A binder to this site on the gammaproteobacterial elongation factor P hydroxylase has to cover exposed nonpolar groups while accommodating the charged side chains and backbone polar groups around them. Burying a greasy surface is favorable, but burying a polar group without a partner is costly.

Target sequence: MNARFLEKTFHDVFFSAYNTVLKGGFEEPFYLAQDPQGISQIQYRYDYPSSALHEVSHWCVAGPQRRQQDDFGYWYAEDGRSLEQQKEFEKFEVQPQAYECLLHWSCGMRFDVSVDNLALPDYDASPFRNAVLQRALELIENGIPERVLAYATALYVNHYQAPAASLLSHLRECHENYCR

Starting minibinder: MKMKYKEKGYGPYEALMFAFMQLAKKMGLTKKEFNKLLFTKEFIKAAEKFLEEEGEEYFTEEEVKELIDLARSL

Predicted starting complex, target first:
Amino acid sequence: MNARFLEKTFHDVFFSAYNTVLKGGFEEPFYLAQDPQGISQIQYRYDYPSSALHEVSHWCVAGPQRRQQDDFGYWYAEDGRSLEQQKEFEKFEVQPQAYECLLHWSCGMRFDVSVDNLALPDYDASPFRNAVLQRALELIENGIPERVLAYATALYVNHYQAPAASLLSHLRECHENYCR
Amino acid sequence: MKMKYKEKGYGPYEALMFAFMQLAKKMGLTKKEFNKLLFTKEFIKAAEKFLEEEGEEYFTEEEVKELIDLARSL
Repeated sequence: MNARFLEKTFHDVFFSAYNTVLKGGFEEPFYLAQDPQGISQIQYRYDYPSSALHEVSHWCVAGPQRRQQDDFGYWYAEDGRSLEQQKEFEKFEVQPQAYECLLHWSCGMRFDVSVDNLALPDYDASPFRNAVLQRALELIENGIPERVLAYATALYVNHYQAPAASLLSHLRECHENYCR
Repeated sequence: MKMKYKEKGYGPYEALMFAFMQLAKKMGLTKKEFNKLLFTKEFIKAAEKFLEEEGEEYFTEEEVKELIDLARSL
């Protein structure tokens, strides 16, 4: 997967309506609410496609008030969380990582959950992974929110050269295969 | 129609995280300090108090009550 494909597709879908660009080349992720030209930037790490989709997924969760403020990625806290903190953090991560799951599958990328906690080397991510996958299924069956759906559709159409109408059946198949 | 196009990710967890970020800003926390405090019982209780005292700056009265209940459930 090429990060420039993700950027171009993002801009085609969102630049006109949200005045927002997806931009790589950064050491750390950051949401810049307004650059010197008045444009919002979703900044992702280097040229990593998974970093780009991770940041877009959090942007899709973010409400309008949050999108008006710079964000150093407080939800991307480094390792060192206690077990209790990790469990609470995961409650906030289910939704954005479910979005990330759908976006990965829309452009042929593999998906796995992100725990990012070196202080817990033996941590069992299975309950979190199951919650994320269950939420992804609920979204597929009950309705994918507008921004996620628009980007997933554009990624799918552009990557697979397929009709937009077949996106949901594709995502169901991906979910079934993952859960086998 | 509005519900069809409205982002479901606006749920109470997103709003509560926004409240945590405003509290962190008010306290003058660095990114590193915020990451250490986030989801500690002490920080969550400070966020409840912040929501009680200043939450209506950002949310409706009903939303503030919902967010306080969510914070207490953590």

The structures here, and every gain or loss in binding, come from computation and have not been confirmed by measurement. Initially, the binder's first helix runs from target V61 and R66 to target F92, while its loop residues F39 and L74 meet the target helix bearing E88 and F92. Each variant is compared with the parent sequence, the best design up to that point. Mutations always refer to the binder.

## Variant 1: F34I and L74V

With F34I and L74V, the design ranks far worse. In the parent, F34 in the second helix only grazes target Y74, while the binder's L74 rests against target E88 and F92. Both replacements are smaller and β-branched, which could loosen packing, but the variant has no reliable pose to show which matters.

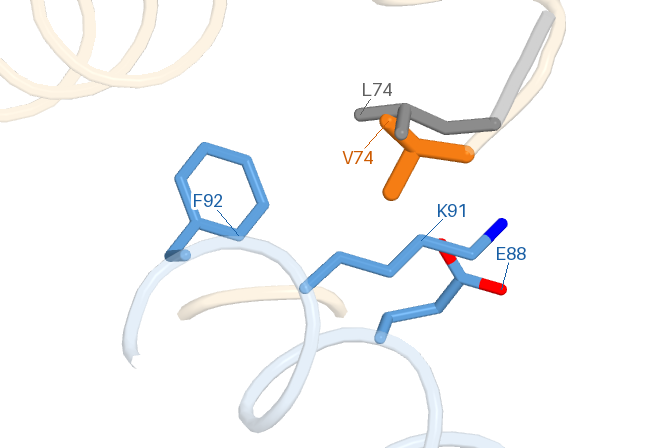
L74V beside target E88, K91 and F92, with the old side chain gray, the new one orange and target residues blue. Only one of the repeated predictions is pictured each time, with dashes for its possible hydrogen bonds; a bond that most other predictions lack is treated as absent in the text.

## Variant 2: E14D and K36E

Predicted binding is improved by E14D with K36E. D14, in the first helix, keeps the glutamate's contacts: it touches target V61 and A62, hydrogen-bonds to the G63 backbone and forms a salt bridge with R66. Position 36 still bonds to target Q85 through its backbone. A shorter acid may hold the same network with less flexibility, but the contacts do not single out either mutation. Both enter the parent sequence.

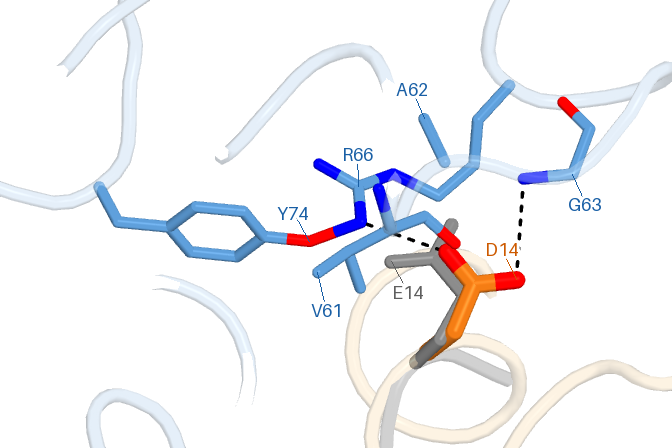
E14D with target V61, A62, G63, R66 and Y74.

## Variant 3: M3Y

M3Y ranks about the same as the parent. Methionine and tyrosine both lean on target Q65 from the binder's N-terminal loop, so the ring appears to add little. M3 stays.

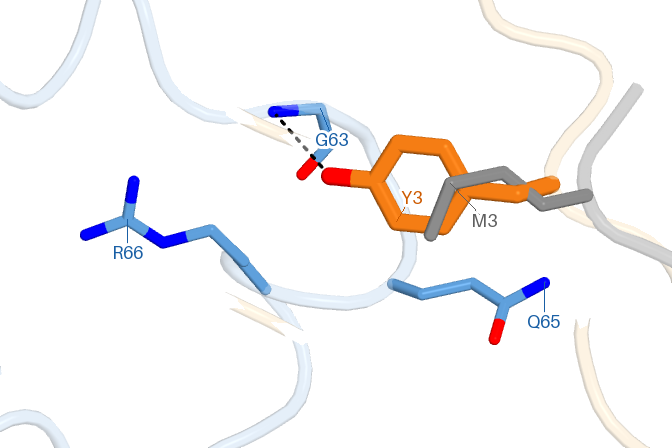
M3Y near target G63, Q65 and R66.

## Variant 4: K2Q

K2Q leaves predicted binding essentially unchanged. The lysine only brushes target Q65, and glutamine has no lasting contact, as fits a peripheral position. Elsewhere, binder F34 reaches target F72 and the backbone of binder Y58 bonds to target Q65, without evident benefit. The parent is kept.

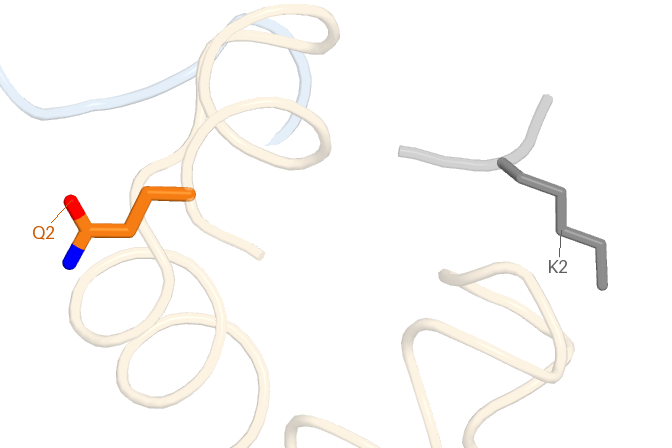
K2Q, with the old binder overlaid on the new pose and no target residue close enough to draw.

## Variant 5: K25F and F39L

The pair K25F and F39L is predicted to bind worse. Position 25 trades a hydrogen bond to target Q69 for contact with target D70 and F72. Leucine at 39 still meets target E88, F89 and F92 but no longer reaches Q85. Binder D14 also loses its bond to the target G63 backbone. The lost hydrogen bonds and the smaller side chain at 39 may outweigh the new aromatic contact, so the parent stands.

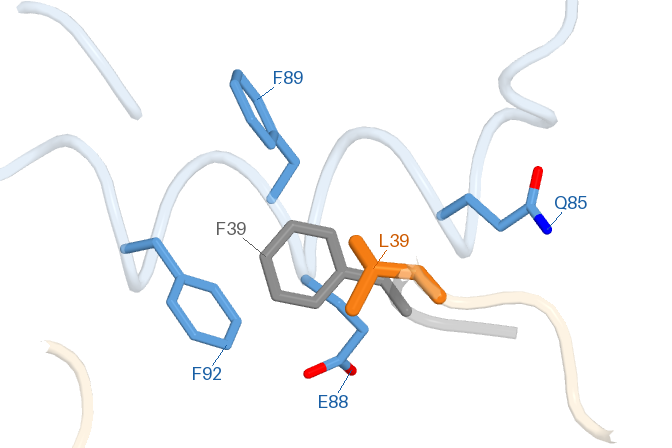
F39L against target Q85, E88, F89 and F92.

## Variant 6: F18Y and F39D

Combining F18Y with F39D ranks far worse, and the model cannot place this binder with confidence. In the parent, F18 in the first helix lies along target Q65 and R66. Tyrosine adds only a hydroxyl there, whereas aspartate at 39 would put a charge against target F89 and F92, close to the acidic E88. That makes F39D the likelier cause, though this pair cannot establish it.

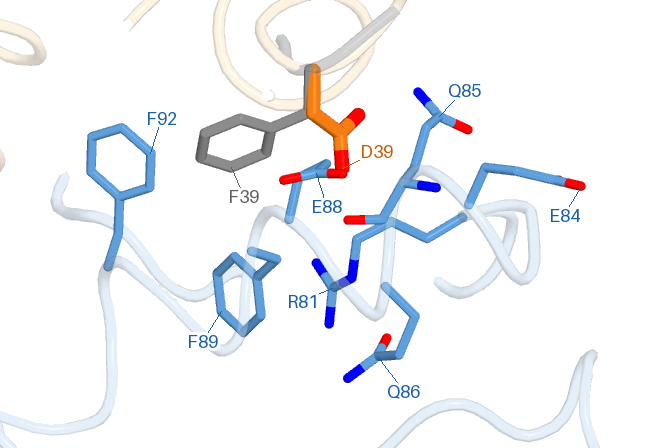
F39D overlaid on the earlier design's pose, near target Q85, E88, F89 and F92.

## Variant 7: L74V

Predicted binding is reduced by L74V alone. The binder's C-terminal leucine touches target F92 in this parent, and valine touches both F92 and E88, so no lost partner explains the result. Leucine's longer reach may simply fit the ring better. This mutation may also have contributed to the drop in variant 1.

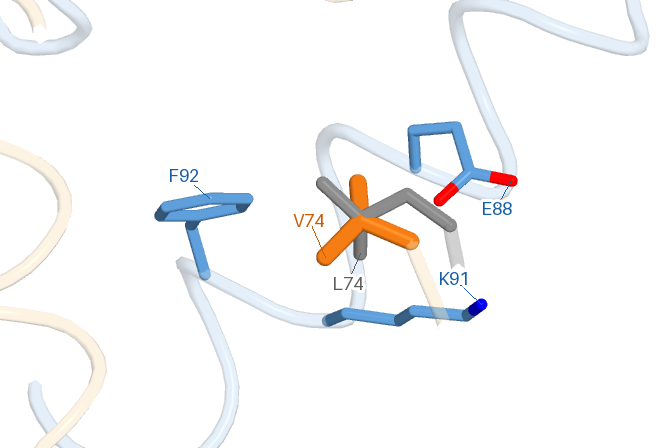
L74V next to target E88, K91 and F92.

## Variant 8: Y13R and L16V

Y13R together with L16V ranks worse. Both first-helix positions keep their partners, target K91 and F92 for 13 and F92 for 16, although binder M21 slips away from target R66. Arginine brings a positive charge beside the target's lysine, and valine is shorter and less suited to a helix than leucine. Either could account for the decline.

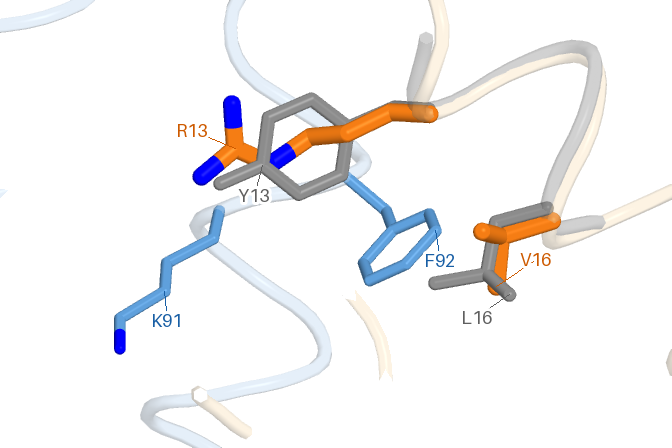
Y13R and L16V beside target K91 and F92.

## Variant 9: M21W and S73D

A binder carrying M21W and S73D is predicted to bind worse. M21, in the first helix, lies against target R66 and D71; tryptophan leaves R66 and spreads over D70, D71 and F72. Position 73 scarcely reaches target K91 as either serine or aspartate, so no salt bridge results. Flexible methionine may follow the arginine better than a rigid ring can, though the mutations are not separated.

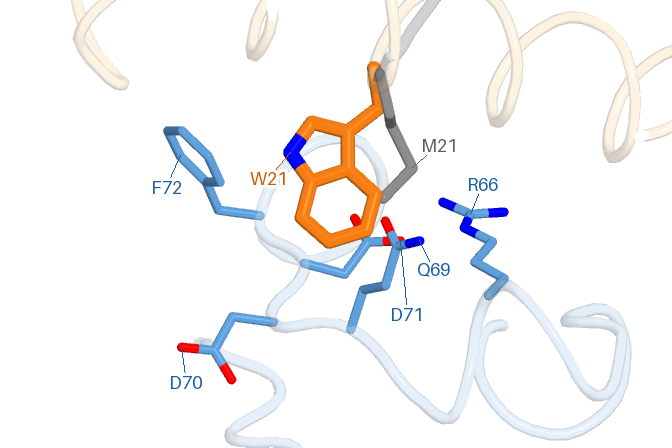
M21W among target R66, Q69, D70, D71 and F72.

## Variant 10: Y10W and D14Y

Y10W with D14Y ranks far worse and yields no dependable complex. The parent's loop residue Y10 covers target G63 and P64, beside the polar network of D14. Tyrosine at 14 cannot form the salt bridge to target R66, and two enlarged side chains may crowd this stretch of target backbone.

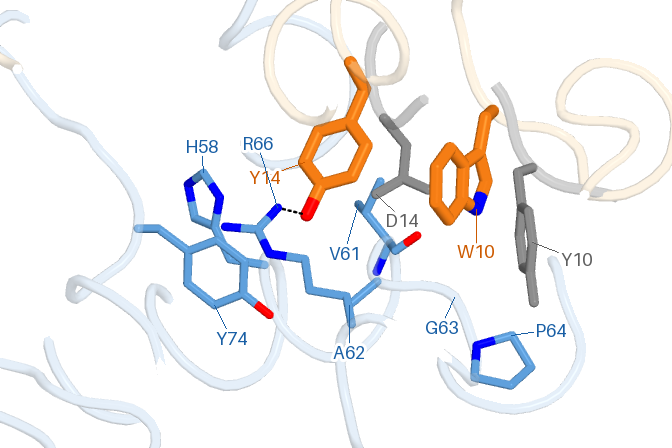
D14Y and Y10W around target V61, A62, G63, P64 and R66.

## Variant 11: D14R and F18V

Predicted binding is sharply reduced with D14R and F18V. No trustworthy pose emerges, so the explanation rests on the parent. Arginine at 14 would face target R66 with a like charge, and valine at 18 would remove the ring that lies along target Q65 and R66. Both changes plausibly undermine the same region.

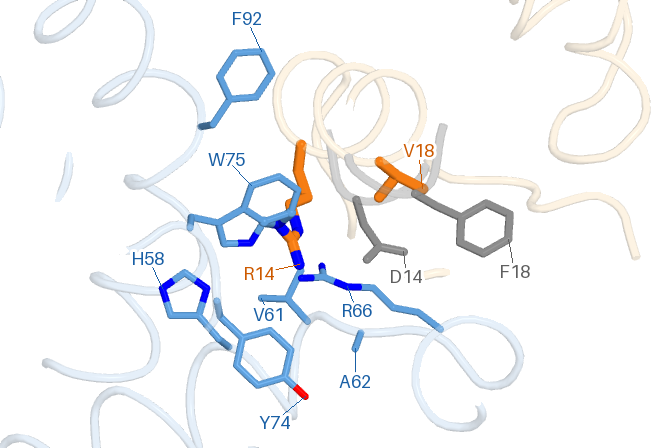
D14R and F18V near target V61, A62, R66 and W75.

## Variant 12: E7D and K8E

E7D and K8E together rank better. Both sit in the loop before the first helix, where neither original residue has a steady partner. D7 remains free, while E8 now touches target P64. That contact may help, as may a more negative loop near target R66 and R67, but neither mutation is tested alone. This variant becomes the parent sequence.

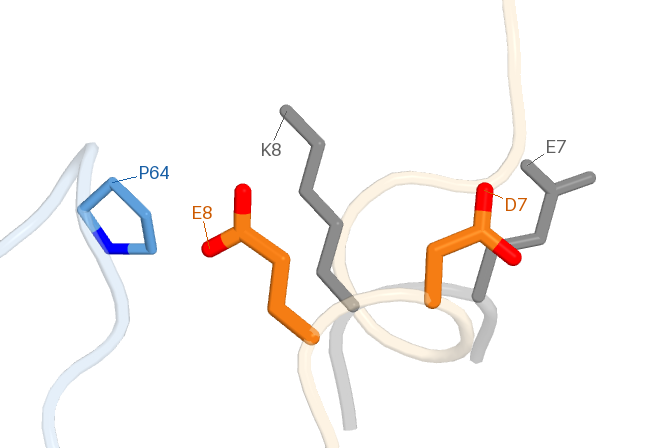
K8E and E7D near target P64.

## Variant 13: F34A

F34A is predicted to bind worse. Neither the phenylalanine in this parent nor the alanine holds a steady target contact, and binder M3 even gains one with target Q65, so the contacts do not explain the loss. The ring may support the binder's own fold, which would also fit variant 1.

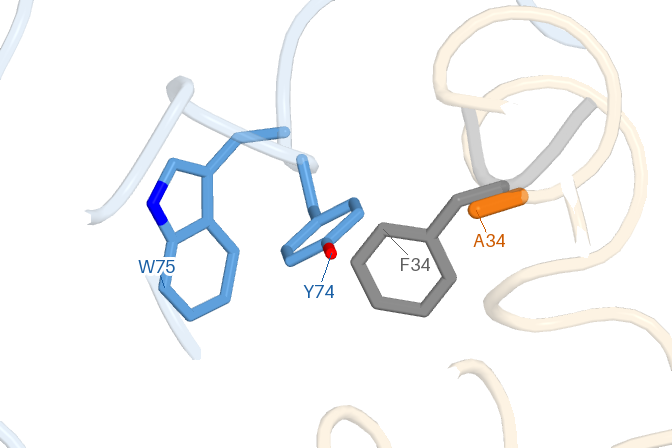
F34A with target Y74 and W75.

## Variant 14: Y10M and Q22K

The design ranks worse with Y10M and Q22K. Methionine at 10 keeps target G63 but loses P64, a proline that offers a good surface for an aromatic ring. Lysine at 22, in the first helix, gives up the glutamine's hydrogen bond to target Q69. Binder D14 and M21 also lose contact with target A62 and R66, respectively, suggesting a wider loosening.

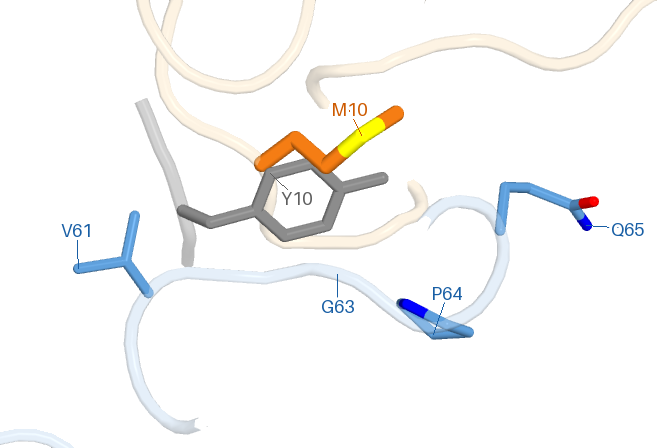
Y10M beside target V61, G63, P64 and Q65.

## Variant 15: L37V and F39L

L37V plus F39L reduces predicted binding. Position 37, in the second helix, loses its faint contact with target Q85, and leucine at 39 retains only target F89 and F92. The backbone hydrogen bonds from binder E36 and L38 to target Q85 disappear too. As in variant 5, F39L accompanies a retreat from Q85, suggesting that the ring helps seat this loop, although it is never tested alone.

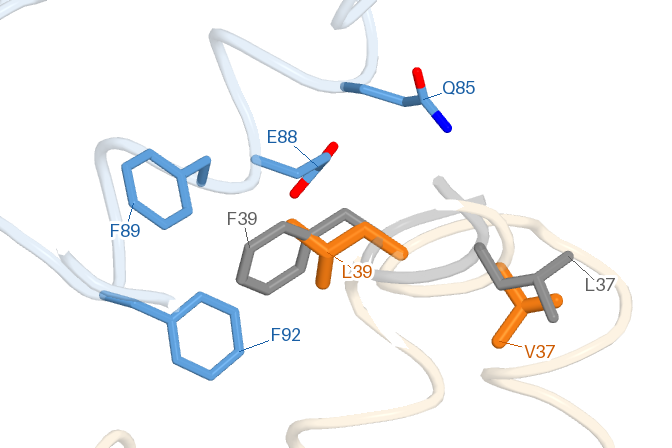
F39L and L37V facing target Q85, E88, F89 and F92.

## Variant 16: L16K

L16K ranks far worse, with no credible placement on the target. The parent's leucine lies against target F92, as do binder M17 and F20. Lysine would bring a charge into this nonpolar cluster, and the cost of stripping away its water probably exceeds any attraction to target E88.

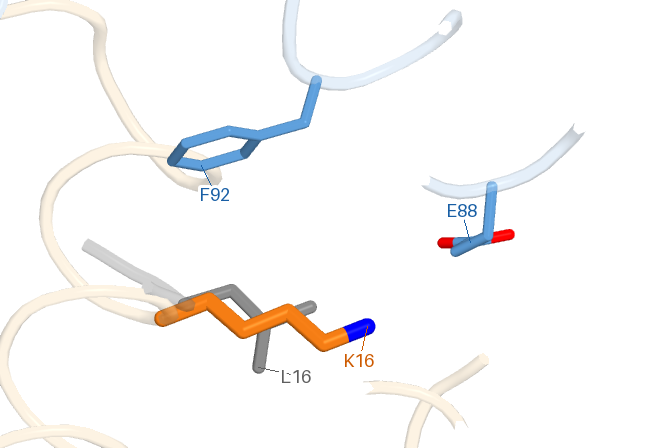
L16K near target E88 and F92.

## Variant 17: G11D

G11D is predicted to bind better. Glycine, just ahead of the first helix, has no steady contact, whereas aspartate reaches target V61 and Q95. The loop's contacts also shift: binder Y10 leaves target G63 and P64, while binder Y5 settles against G63 and Q65 and hydrogen-bonds to the G63 backbone. Binder E36 loses its backbone bond to target Q85. The gain belongs to this mutation, perhaps through added contact and a less flexible loop, and it is carried forward.

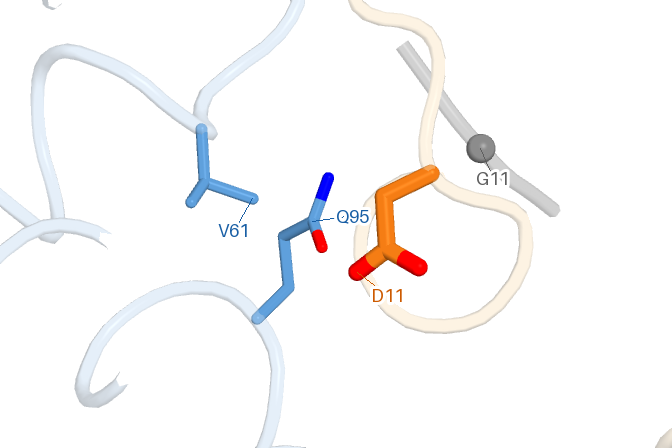
G11D with target V61 and Q95.

## Variant 18: F18Y

Predicted binding is about the same with F18Y. The ring stays along target Q65 and R66, and its contact with Q69 becomes a hydrogen bond. Binder E36 regains its backbone bond to target Q85, while binder Y58 loses its own to Q65. A new hydrogen bond may do little more than replace one to water. F18 stays, and this tolerance points further toward F39D as the problem in variant 6.

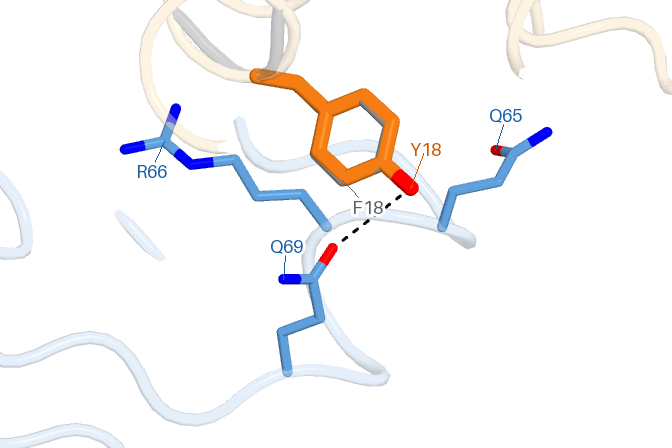
F18Y alongside target Q65, R66 and Q69.

## What the target asks of a binder

The best design is variant 17, which carries E7D, K8E, G11D, E14D and K36E. It ranks far better than the start and has a confidently predicted interface.

Final sequence: MKMKYKDEGYDPYDALMFAFMQLAKKMGLTKKEFNELLFTKEFIKAAEKFLEEEGEEYFTEEEVKELIDLARSL

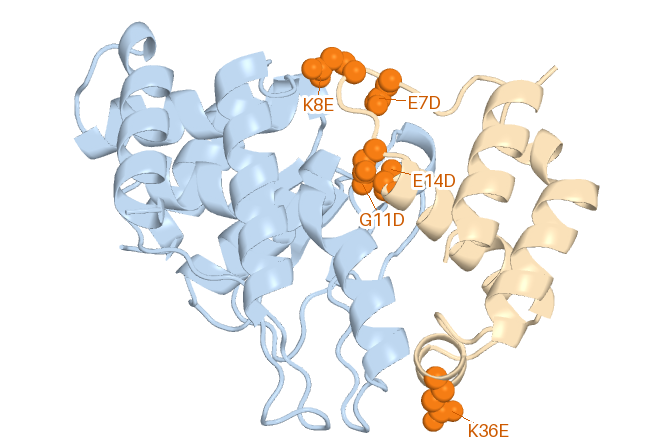
The final complex, with the target pale blue, the binder pale orange and side chains that differ from the start as orange spheres.

The predictions favor a nonpolar cluster around target F92, supplied by binder Y13, L16, M17, F20, F39 and L74. Leucine is preferred at 16 and 74, and phenylalanine appears best at 39, beside the L38 backbone bond to target Q85. Charged or shorter side chains in this cluster are to be avoided, though only L16K and L74V show this in isolation.

Around target V61 to R66, the predictions favor small acids: binder D14 to engage the G63 backbone and R66, and D11 to reach V61 and Q95. Variants with a bulky or positive residue at 14 fare far worse. Position 18 accepts phenylalanine or tyrosine, and the favored design keeps flexible M21 against target R66, Q22 bonded to target Q69, and binder K31 paired with target E28. Binder F34 is worth retaining despite its limited contact, while the changes tried at 2 and 3 matter little.

Every improving step introduces an acid, but that is no general case for negative charge. In the final model, binder E8 touches target P145 and sits near the like-charged E146, and binder E36 lies near target D79, so further acids there could bring repulsion.